Editing a minibinder against a fish galectin

The target is a galectin from a ray-finned fish (Actinopterygii), and the sequence used here may be a single domain of it. Galectins are proteins that recognize β-galactoside sugars.

Target sequence: MTSNVLIQNMAFKPGQVMKIKGTVAEETCSFAFNLGKDSQEYSLHFNPRFNEHGDSQTIVCNSMSDGVWGEEHRDSEFPFELGKETKVYITYQNDAFEIKLTNDHVVKFPNRYGNQTLNHLAVDGGFKMISFKVL

The site consists mainly of two β-strands, one near each end of the target chain, together with the adjoining loops. The binder is a 63-residue miniprotein.

Starting binder sequence: MLRAVVKDLDGKEHIVEMSYDDKTGALEIDDKALNKIDNLKKATITFRTKSGRDIILIFTFDN

In silico complex, binder last:
Amino acid sequence: MTSNVLIQNMAFKPGQVMKIKGTVAEETCSFAFNLGKDSQEYSLHFNPRFNEHGDSQTIVCNSMSDGVWGEEHRDSEFPFELGKETKVYITYQNDAFEIKLTNDHVVKFPNRYGNQTLNHLAVDGGFKMISFKVL
Amino acid sequence: MLRAVVKDLDGKEHIVEMSYDDKTGALEIDDKALNKIDNLKKATITFRTKSGRDIILIFTFDN
């Protein structure tokens, strides 16, 4: 599986906020942001599913280390629409990631792997990135 | 402001404009340039910050 965008060596640190702006594809099952130390460790897998693996309009979050997925977190607030522009803000905190969506809903996911610099972002699925900013 | 030249599948050149702030780590990509990249199979952009960090952006496009 090939990522649409890979960003390497970006140096995302605790206390910072990442803003990702982009357009959801007109037809897609899901998209994902994989944010981590490198390509082998995702501190945050953020996966909005429109219709995938039996999930309908559900946000699935997880972590991965050494090819092993952790415990999934699910959220049913789903402000994403096919073919529409959207913004996602990810705040990296000591104990959690807070993902703020366009409807001001915040998805909270535990920080399982410590306060390391996150150098890697992979954007997968039906999301076309327009801009990327660390605030 | 950083600039990279990216060639699409039709041989047309595009300028990808980016800004990077060494103090904050802020990276911003011009959305106009991303729209033009739609015609590429794969593009790799490497730029070096003033601090000497090589940031690598890899775009992959499906036909």

All structures and binding effects described here come from computation, and none was measured in a laboratory.

In the starting model, binder strand 5 runs alongside the target's N-terminal strand, with binder Ile56, Ile58 and Thr60 making backbone hydrogen bonds to target Gln8, Leu6 and Asn4, respectively. Binder Asp38 forms a salt bridge with target Lys128. Each variant is made from, and compared with, the baseline, meaning the best design so far.

1. Binder Leu27, in strand 3, grazes target Phe132 and Lys133, and the edit is Leu27 to Glu. Predicted affinity is lower. The variant has no reliably modelled position on the target, so its contacts cannot be read. A carboxylate may be unwelcome beside an aromatic ring.

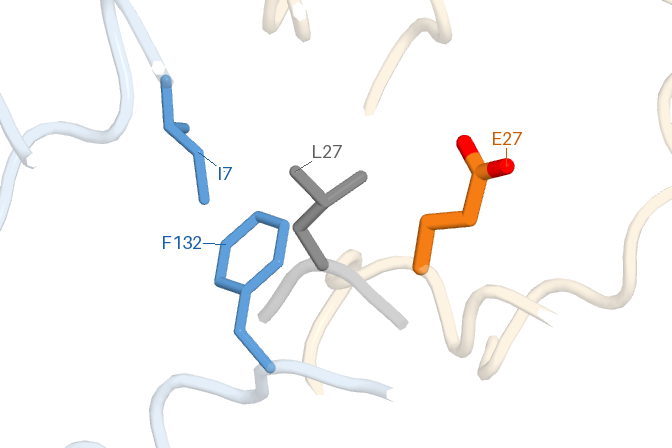
Binder Leu27 to Glu, with the old side chain in gray, the new one in orange, and target Ile7 and Phe132 in blue. In every panel, a dashed line is a polar contact in that particular model; the text follows the consensus of the predictions, so the two can differ.

2. Two edits fall in binder strand 5: Arg53 to Tyr and Phe59 to Leu. The arginine rests against target Asn9 and Ala11, and the phenylalanine against target Val5. This variant comes out far behind in the prediction. Its placement is uncertain, and either edit could be responsible.

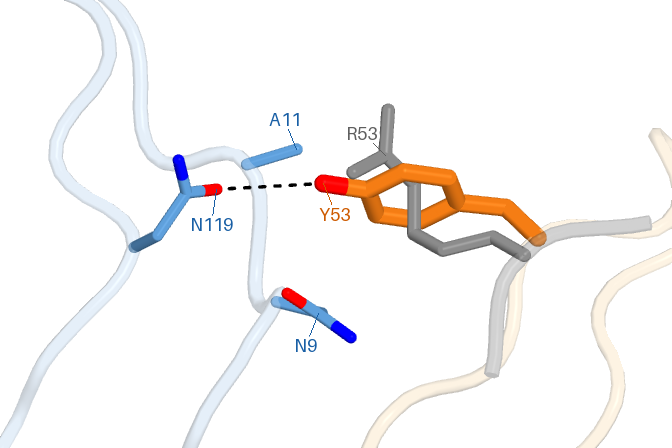
Binder Arg53 to Tyr, with target Asn9, Ala11 and Asn119.

3. Asp31 to Ile changes a residue in binder helix 1 that only brushes target Ile130. Predicted affinity is much higher, and this becomes the baseline. The isoleucine lies against target Met129 and Ile130 and makes a backbone hydrogen bond with the latter. Binder Leu27 and Ile29 also gain backbone bonds to target Val134 and Phe132, respectively. Replacing a charge with a hydrophobic group probably lets this whole stretch settle along the target's C-terminal strand.

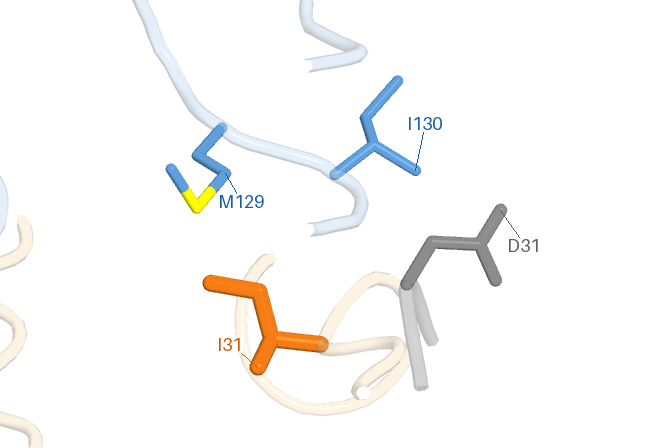
Binder Asp31 to Ile, with target Met129 and Ile130.

4. In binder helix 1, Asn35 leans on target Lys128 and hydrogen-bonds to the backbone of target Met129. With Asn35 to Glu, predicted affinity is much lower. A backbone hydrogen bond to target Lys128 replaces those contacts, while binder Thr24 loses its bond to target Gln16 and binder Asp30 leaves target Ser131. An amide can donate a hydrogen bond and a carboxylate cannot, which may explain the drop.

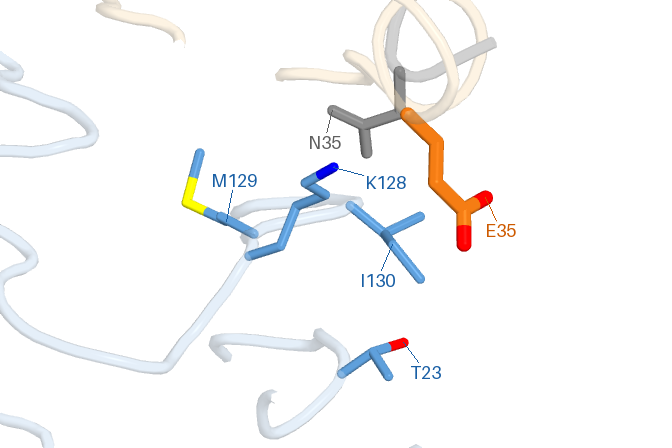
Binder Asn35 to Glu, with target Thr23, Lys128, Met129 and Ile130.

5. Leu57 to Ile alters a side chain in binder strand 5 that sits against target Ile7. The variant comes out behind in the prediction. Isoleucine keeps that contact, though binder Asp30 parts from target Ser131. Branching closer to the backbone may fit less well, but the contacts offer no clear cause.

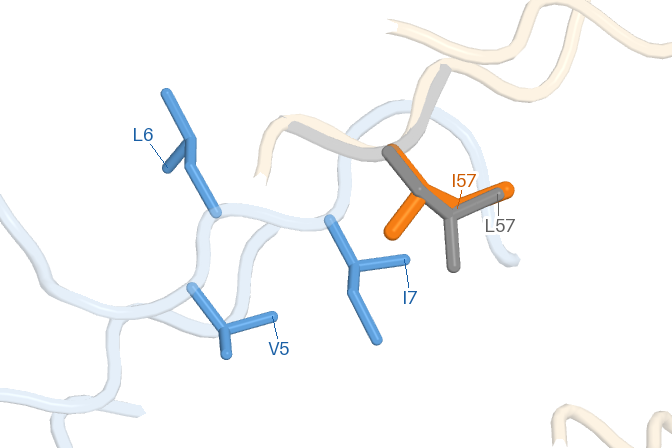
Binder Leu57 to Ile, with target Val5, Leu6 and Ile7.

6. The edit is binder Asn35 to Met, replacing the amide that touches target Lys128 and bonds to the backbone of target Met129. Predicted affinity is lower. Methionine reaches target Lys128 and Ile130 but gives up the hydrogen bond, and the added nonpolar contact apparently does not compensate.

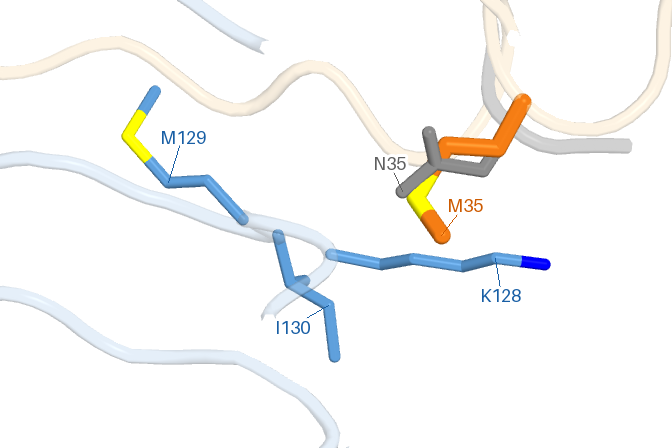
Binder Asn35 to Met, with target Lys128, Met129 and Ile130.

7. This variant combines binder Ile31 to Trp with Arg53 to Ile. The isoleucine at 31 contacts target Met129 and Ile130, and the arginine contacts target Asn9. The pair comes out far behind in the prediction, with no dependable model of the complex. Tryptophan might be too large, or the arginine might be missed, and the two effects cannot be separated.

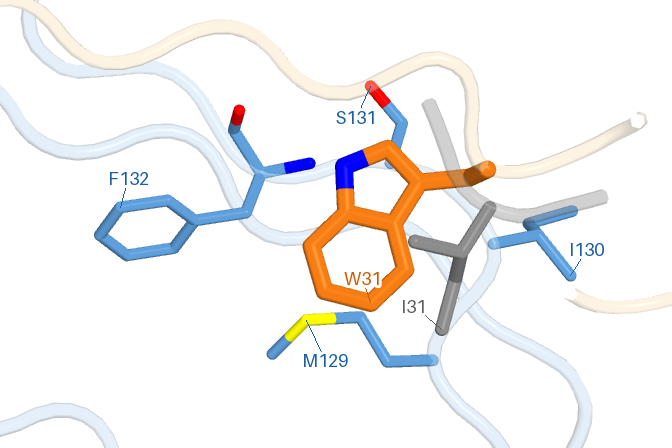
Binder Ile31 to Trp, with target Met129, Ile130, Ser131 and Phe132.

8. Arg53 to Tyr and Asp54 to Asn change neighbors in binder strand 5. Both meet target Asn9, the first by packing and the second through a backbone hydrogen bond. Predicted affinity is much lower. The new residues keep both interactions, so the contacts do not explain the result. Removing two charges could matter in ways that contacts miss.

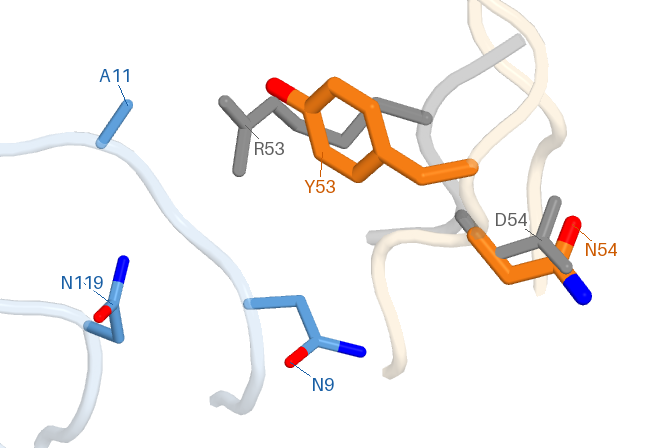
Binder Arg53 to Tyr and Asp54 to Asn, with target Asn9, Ala11 and Asn119.

9. Ala26 to Pro, in binder strand 3, comes with Ile56 to Met, in strand 5. The alanine skims target Gln16 and Val134, and the isoleucine pairs its backbone with target Gln8. In the prediction, the variant falls far behind. Proline meets target Leu135, methionine keeps the pairing, and binder Arg53 reaches target Ala11, but binder Thr24 and Asp30 lose their links to target Gln16 and Ser131. Proline, being rigid and lacking a backbone NH, may distort the strand, although it is not tested alone.

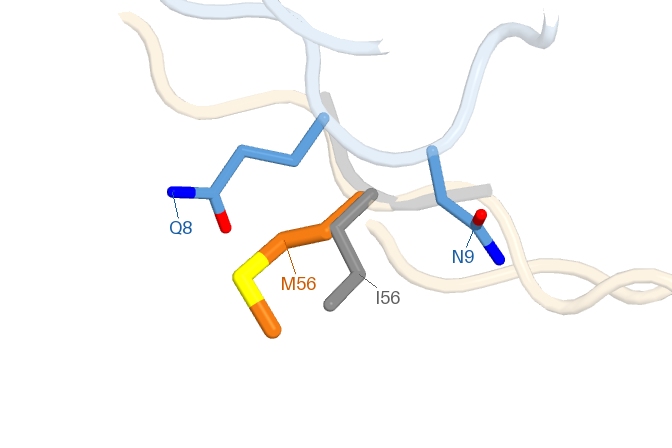
Binder Ile56 to Met, with target Gln8 and Asn9.

10. Binder Leu57 to Glu puts an acid in place of the side chain that rests on target Ile7. Predicted affinity is much lower, and the binder can no longer be placed with confidence. Burying a charge beside a hydrophobic residue is the likely cost.

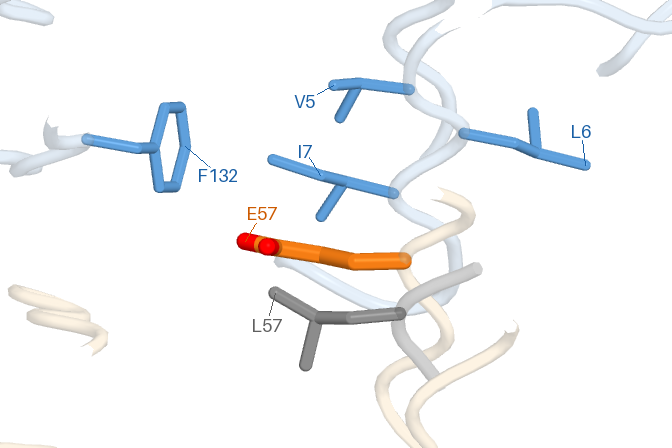
Binder Leu57 to Glu, with target Val5, Leu6, Ile7 and Phe132.

11. Binder Leu27 to Glu is tried on the current baseline, where the leucine lies against target Phe132 and Val134 and shares a backbone hydrogen bond with the valine. The variant comes out far behind in the prediction. Glutamate makes only glancing contact there, the backbone bond disappears, and binder Thr24, Ile29 and Asp30 lose contacts too, although binder Ala26 and Arg53 gain some. The charge seems to loosen strand 3 from this hydrophobic patch.

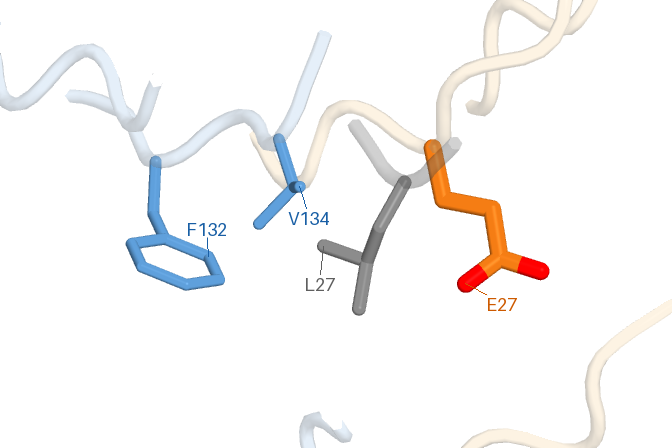
Binder Leu27 to Glu, with target Phe132 and Val134.

12. The binder edits are Ile55 to Val, in strand 5, and Asp62 to Glu, in a loop. The isoleucine lightly touches target Gln8 and Asn9, while the aspartate has no steady partner. Predicted affinity is lower. Valine remains peripheral, glutamate reaches target Thr2, and binder Leu27 meets target Met10. These gains may be outweighed by binder Thr24 and Asp30 letting go of target Gln16 and Ser131, but neither edit can be singled out.

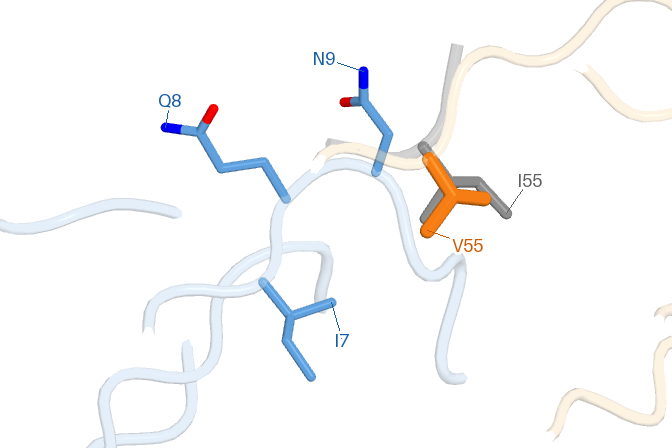
Binder Ile55 to Val, with target Ile7, Gln8 and Asn9.

13. Binder Leu27 to Met is paired with Ile58 to Val. The leucine contacts target Phe132 and Val134, and the isoleucine meets target Leu6 through both backbone and side chain. The variant comes out ahead in the prediction, and both edits join the baseline. Methionine keeps the leucine's contacts and adds target Met10, while valine keeps only the backbone bond. Either the longer reach at 27 or the smaller bulk at 58 could be helping.

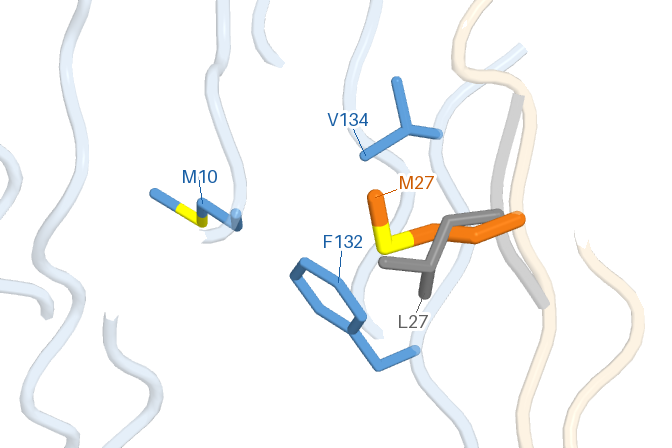
Binder Leu27 to Met, with target Met10, Phe132 and Val134.

14. Binder Asn35 to Glu returns on this baseline, where the asparagine still touches target Lys128 and bonds to the backbone of target Met129. Predicted affinity is much lower. Glutamate forms a salt bridge with the lysine, but the hydrogen bond is gone and binder Met27 leaves target Met10. A charge pair that competes with water is probably a poor trade for a well-placed bond to the backbone.

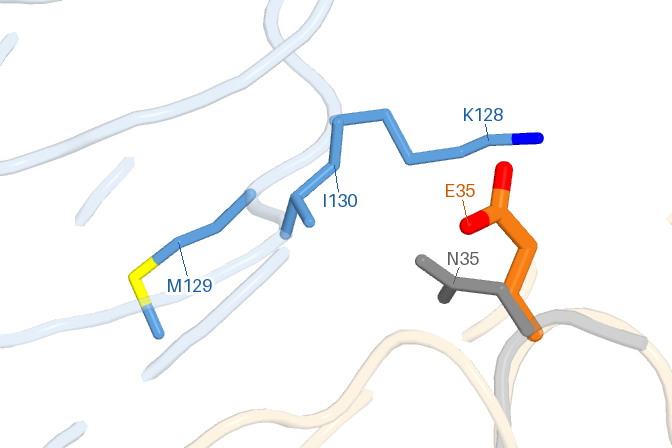
Binder Asn35 to Glu, with target Lys128, Met129 and Ile130.

15. Glu28 to Arg reverses a charge in binder strand 3, where the glutamate lies along target Lys133 and forms a salt bridge with it. The prediction puts this variant behind. Arginine still touches the lysine, and binder Lys32 gains a backbone bond with target Ile130, but the salt bridge is lost. Two neighboring positive charges likely repel.

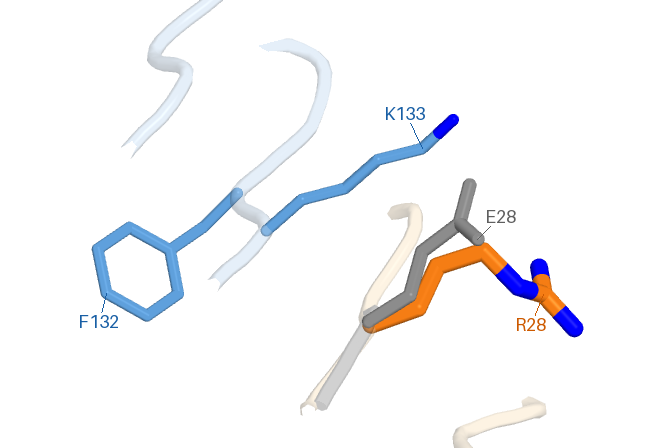
Binder Glu28 to Arg, with target Phe132 and Lys133.

16. Binder Glu28 to Arg now comes with Val58 to Ala, changing both the salt-bridge partner of target Lys133 and the backbone partner of target Leu6. Predicted affinity is lower. The bridge is lost again, while alanine keeps the backbone bond. The arginine alone could account for this, so the effect of alanine is unclear.

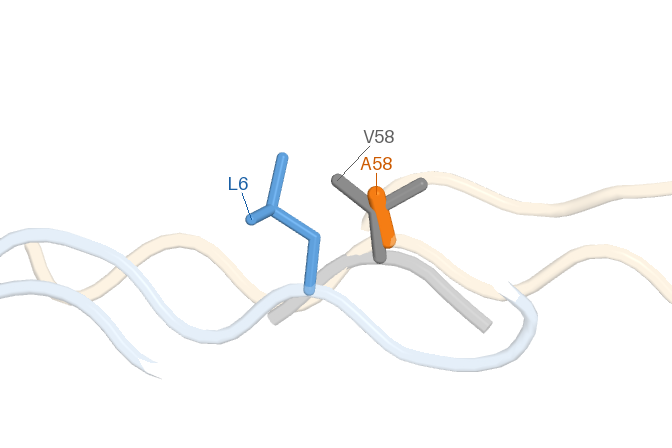
Binder Val58 to Ala, with target Leu6.

17. Binder Glu28 to Asp shortens the acid paired with target Lys133. Predicted affinity is about the same, and the baseline keeps glutamate. Aspartate preserves the packing and the salt bridge. Elsewhere, binder Lys32 gains a backbone bond with target Ile130, and binder Met27 loses touch with target Met10. Charge seems to matter more than length here.

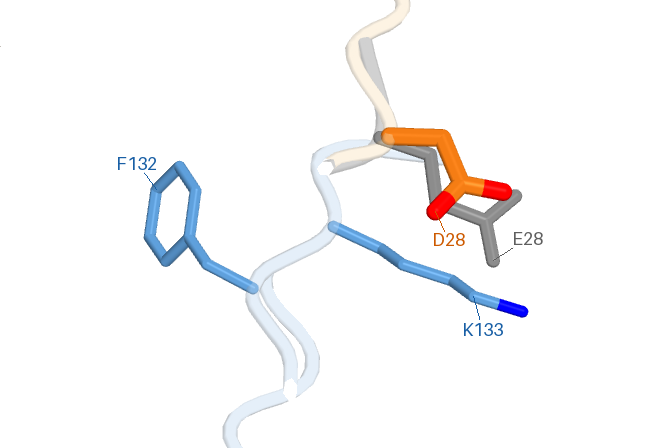
Binder Glu28 to Asp, with target Phe132 and Lys133.

18. Binder Met27 to Leu restores the original residue where methionine contacts target Met10, Phe132 and Val134. The prediction is roughly level, so methionine stays. Leucine rests on target Phe132 and keeps the backbone bond with target Val134, while binder Lys32 gains one with target Ile130. Methionine's extra reach appears to add little, which points to Ile58 to Val as the likelier source of the gain in variant 13, though the contacts do not show why.

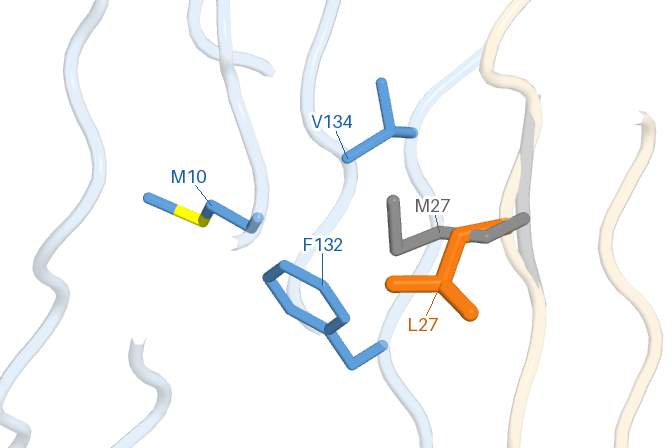
Binder Met27 to Leu, with target Met10, Phe132 and Val134.

19. Binder Ile31 to Phe enlarges the side chain lying against target Met129 and Ile130. Predicted affinity is higher, and the variant becomes the baseline. Phenylalanine keeps those contacts and the backbone bond with target Ile130, and extends to target Val5, Ser131 and Phe132. Binder Lys32 and Leu57 no longer rest on target Ile130 and Ile7, but a ring spanning both target strands plausibly more than makes up for that.

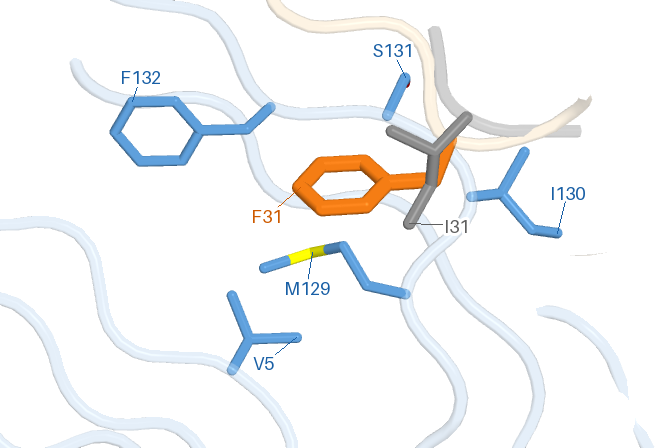
Binder Ile31 to Phe, with target Val5, Met129, Ile130, Ser131 and Phe132.

Variant 19 is the best design overall. Relative to the starting binder it carries Leu27 to Met, Asp31 to Phe and Ile58 to Val. Its predicted affinity is much higher than that of the start, and its interface is modelled with confidence.

Final binder sequence: MLRAVVKDLDGKEHIVEMSYDDKTGAMEIDFKALNKIDNLKKATITFRTKSGRDIILVFTFDN

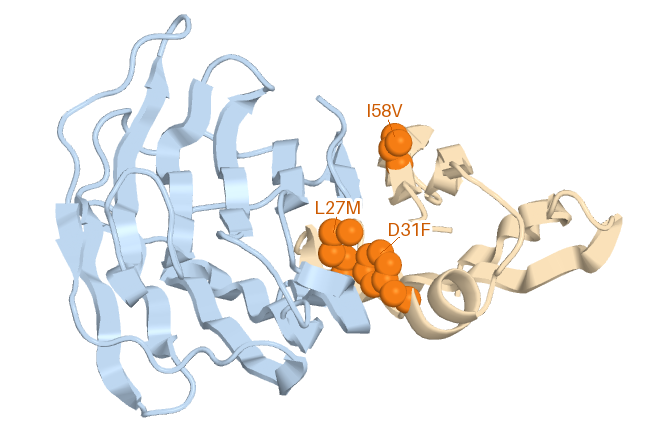
The whole final complex, with the target in pale blue, the binder in pale orange, and the side chains that differ from the start as orange spheres.

For this target, the predictions favor a binder that pairs its backbone with both terminal strands. Binder positions 56, 58 and 60 bond to target Gln8, Leu6 and Asn4, while binder positions 27, 29 and 31 bond to target Val134, Phe132 and Ile130.

On that framework, they favor a hydrophobic side chain at binder position 31, with Phe ahead of Ile and Ile far ahead of Asp. Met and Leu serve about equally at 27, Leu is preferred at 57, and Val probably suits 58 better than Ile. Among polar residues, they favor Glu or Asp at 28, opposite target Lys133, and Asn at 35, bonded to the backbone of target Met129.

The predictions argue against acids at binder positions 27, 31 and 57, Ile at 57, Arg at 28, and Glu or Met at 35, even where the edit adds a contact. Proline at 26 and replacements for binder Arg53 also call for caution, although these were tried only alongside other edits.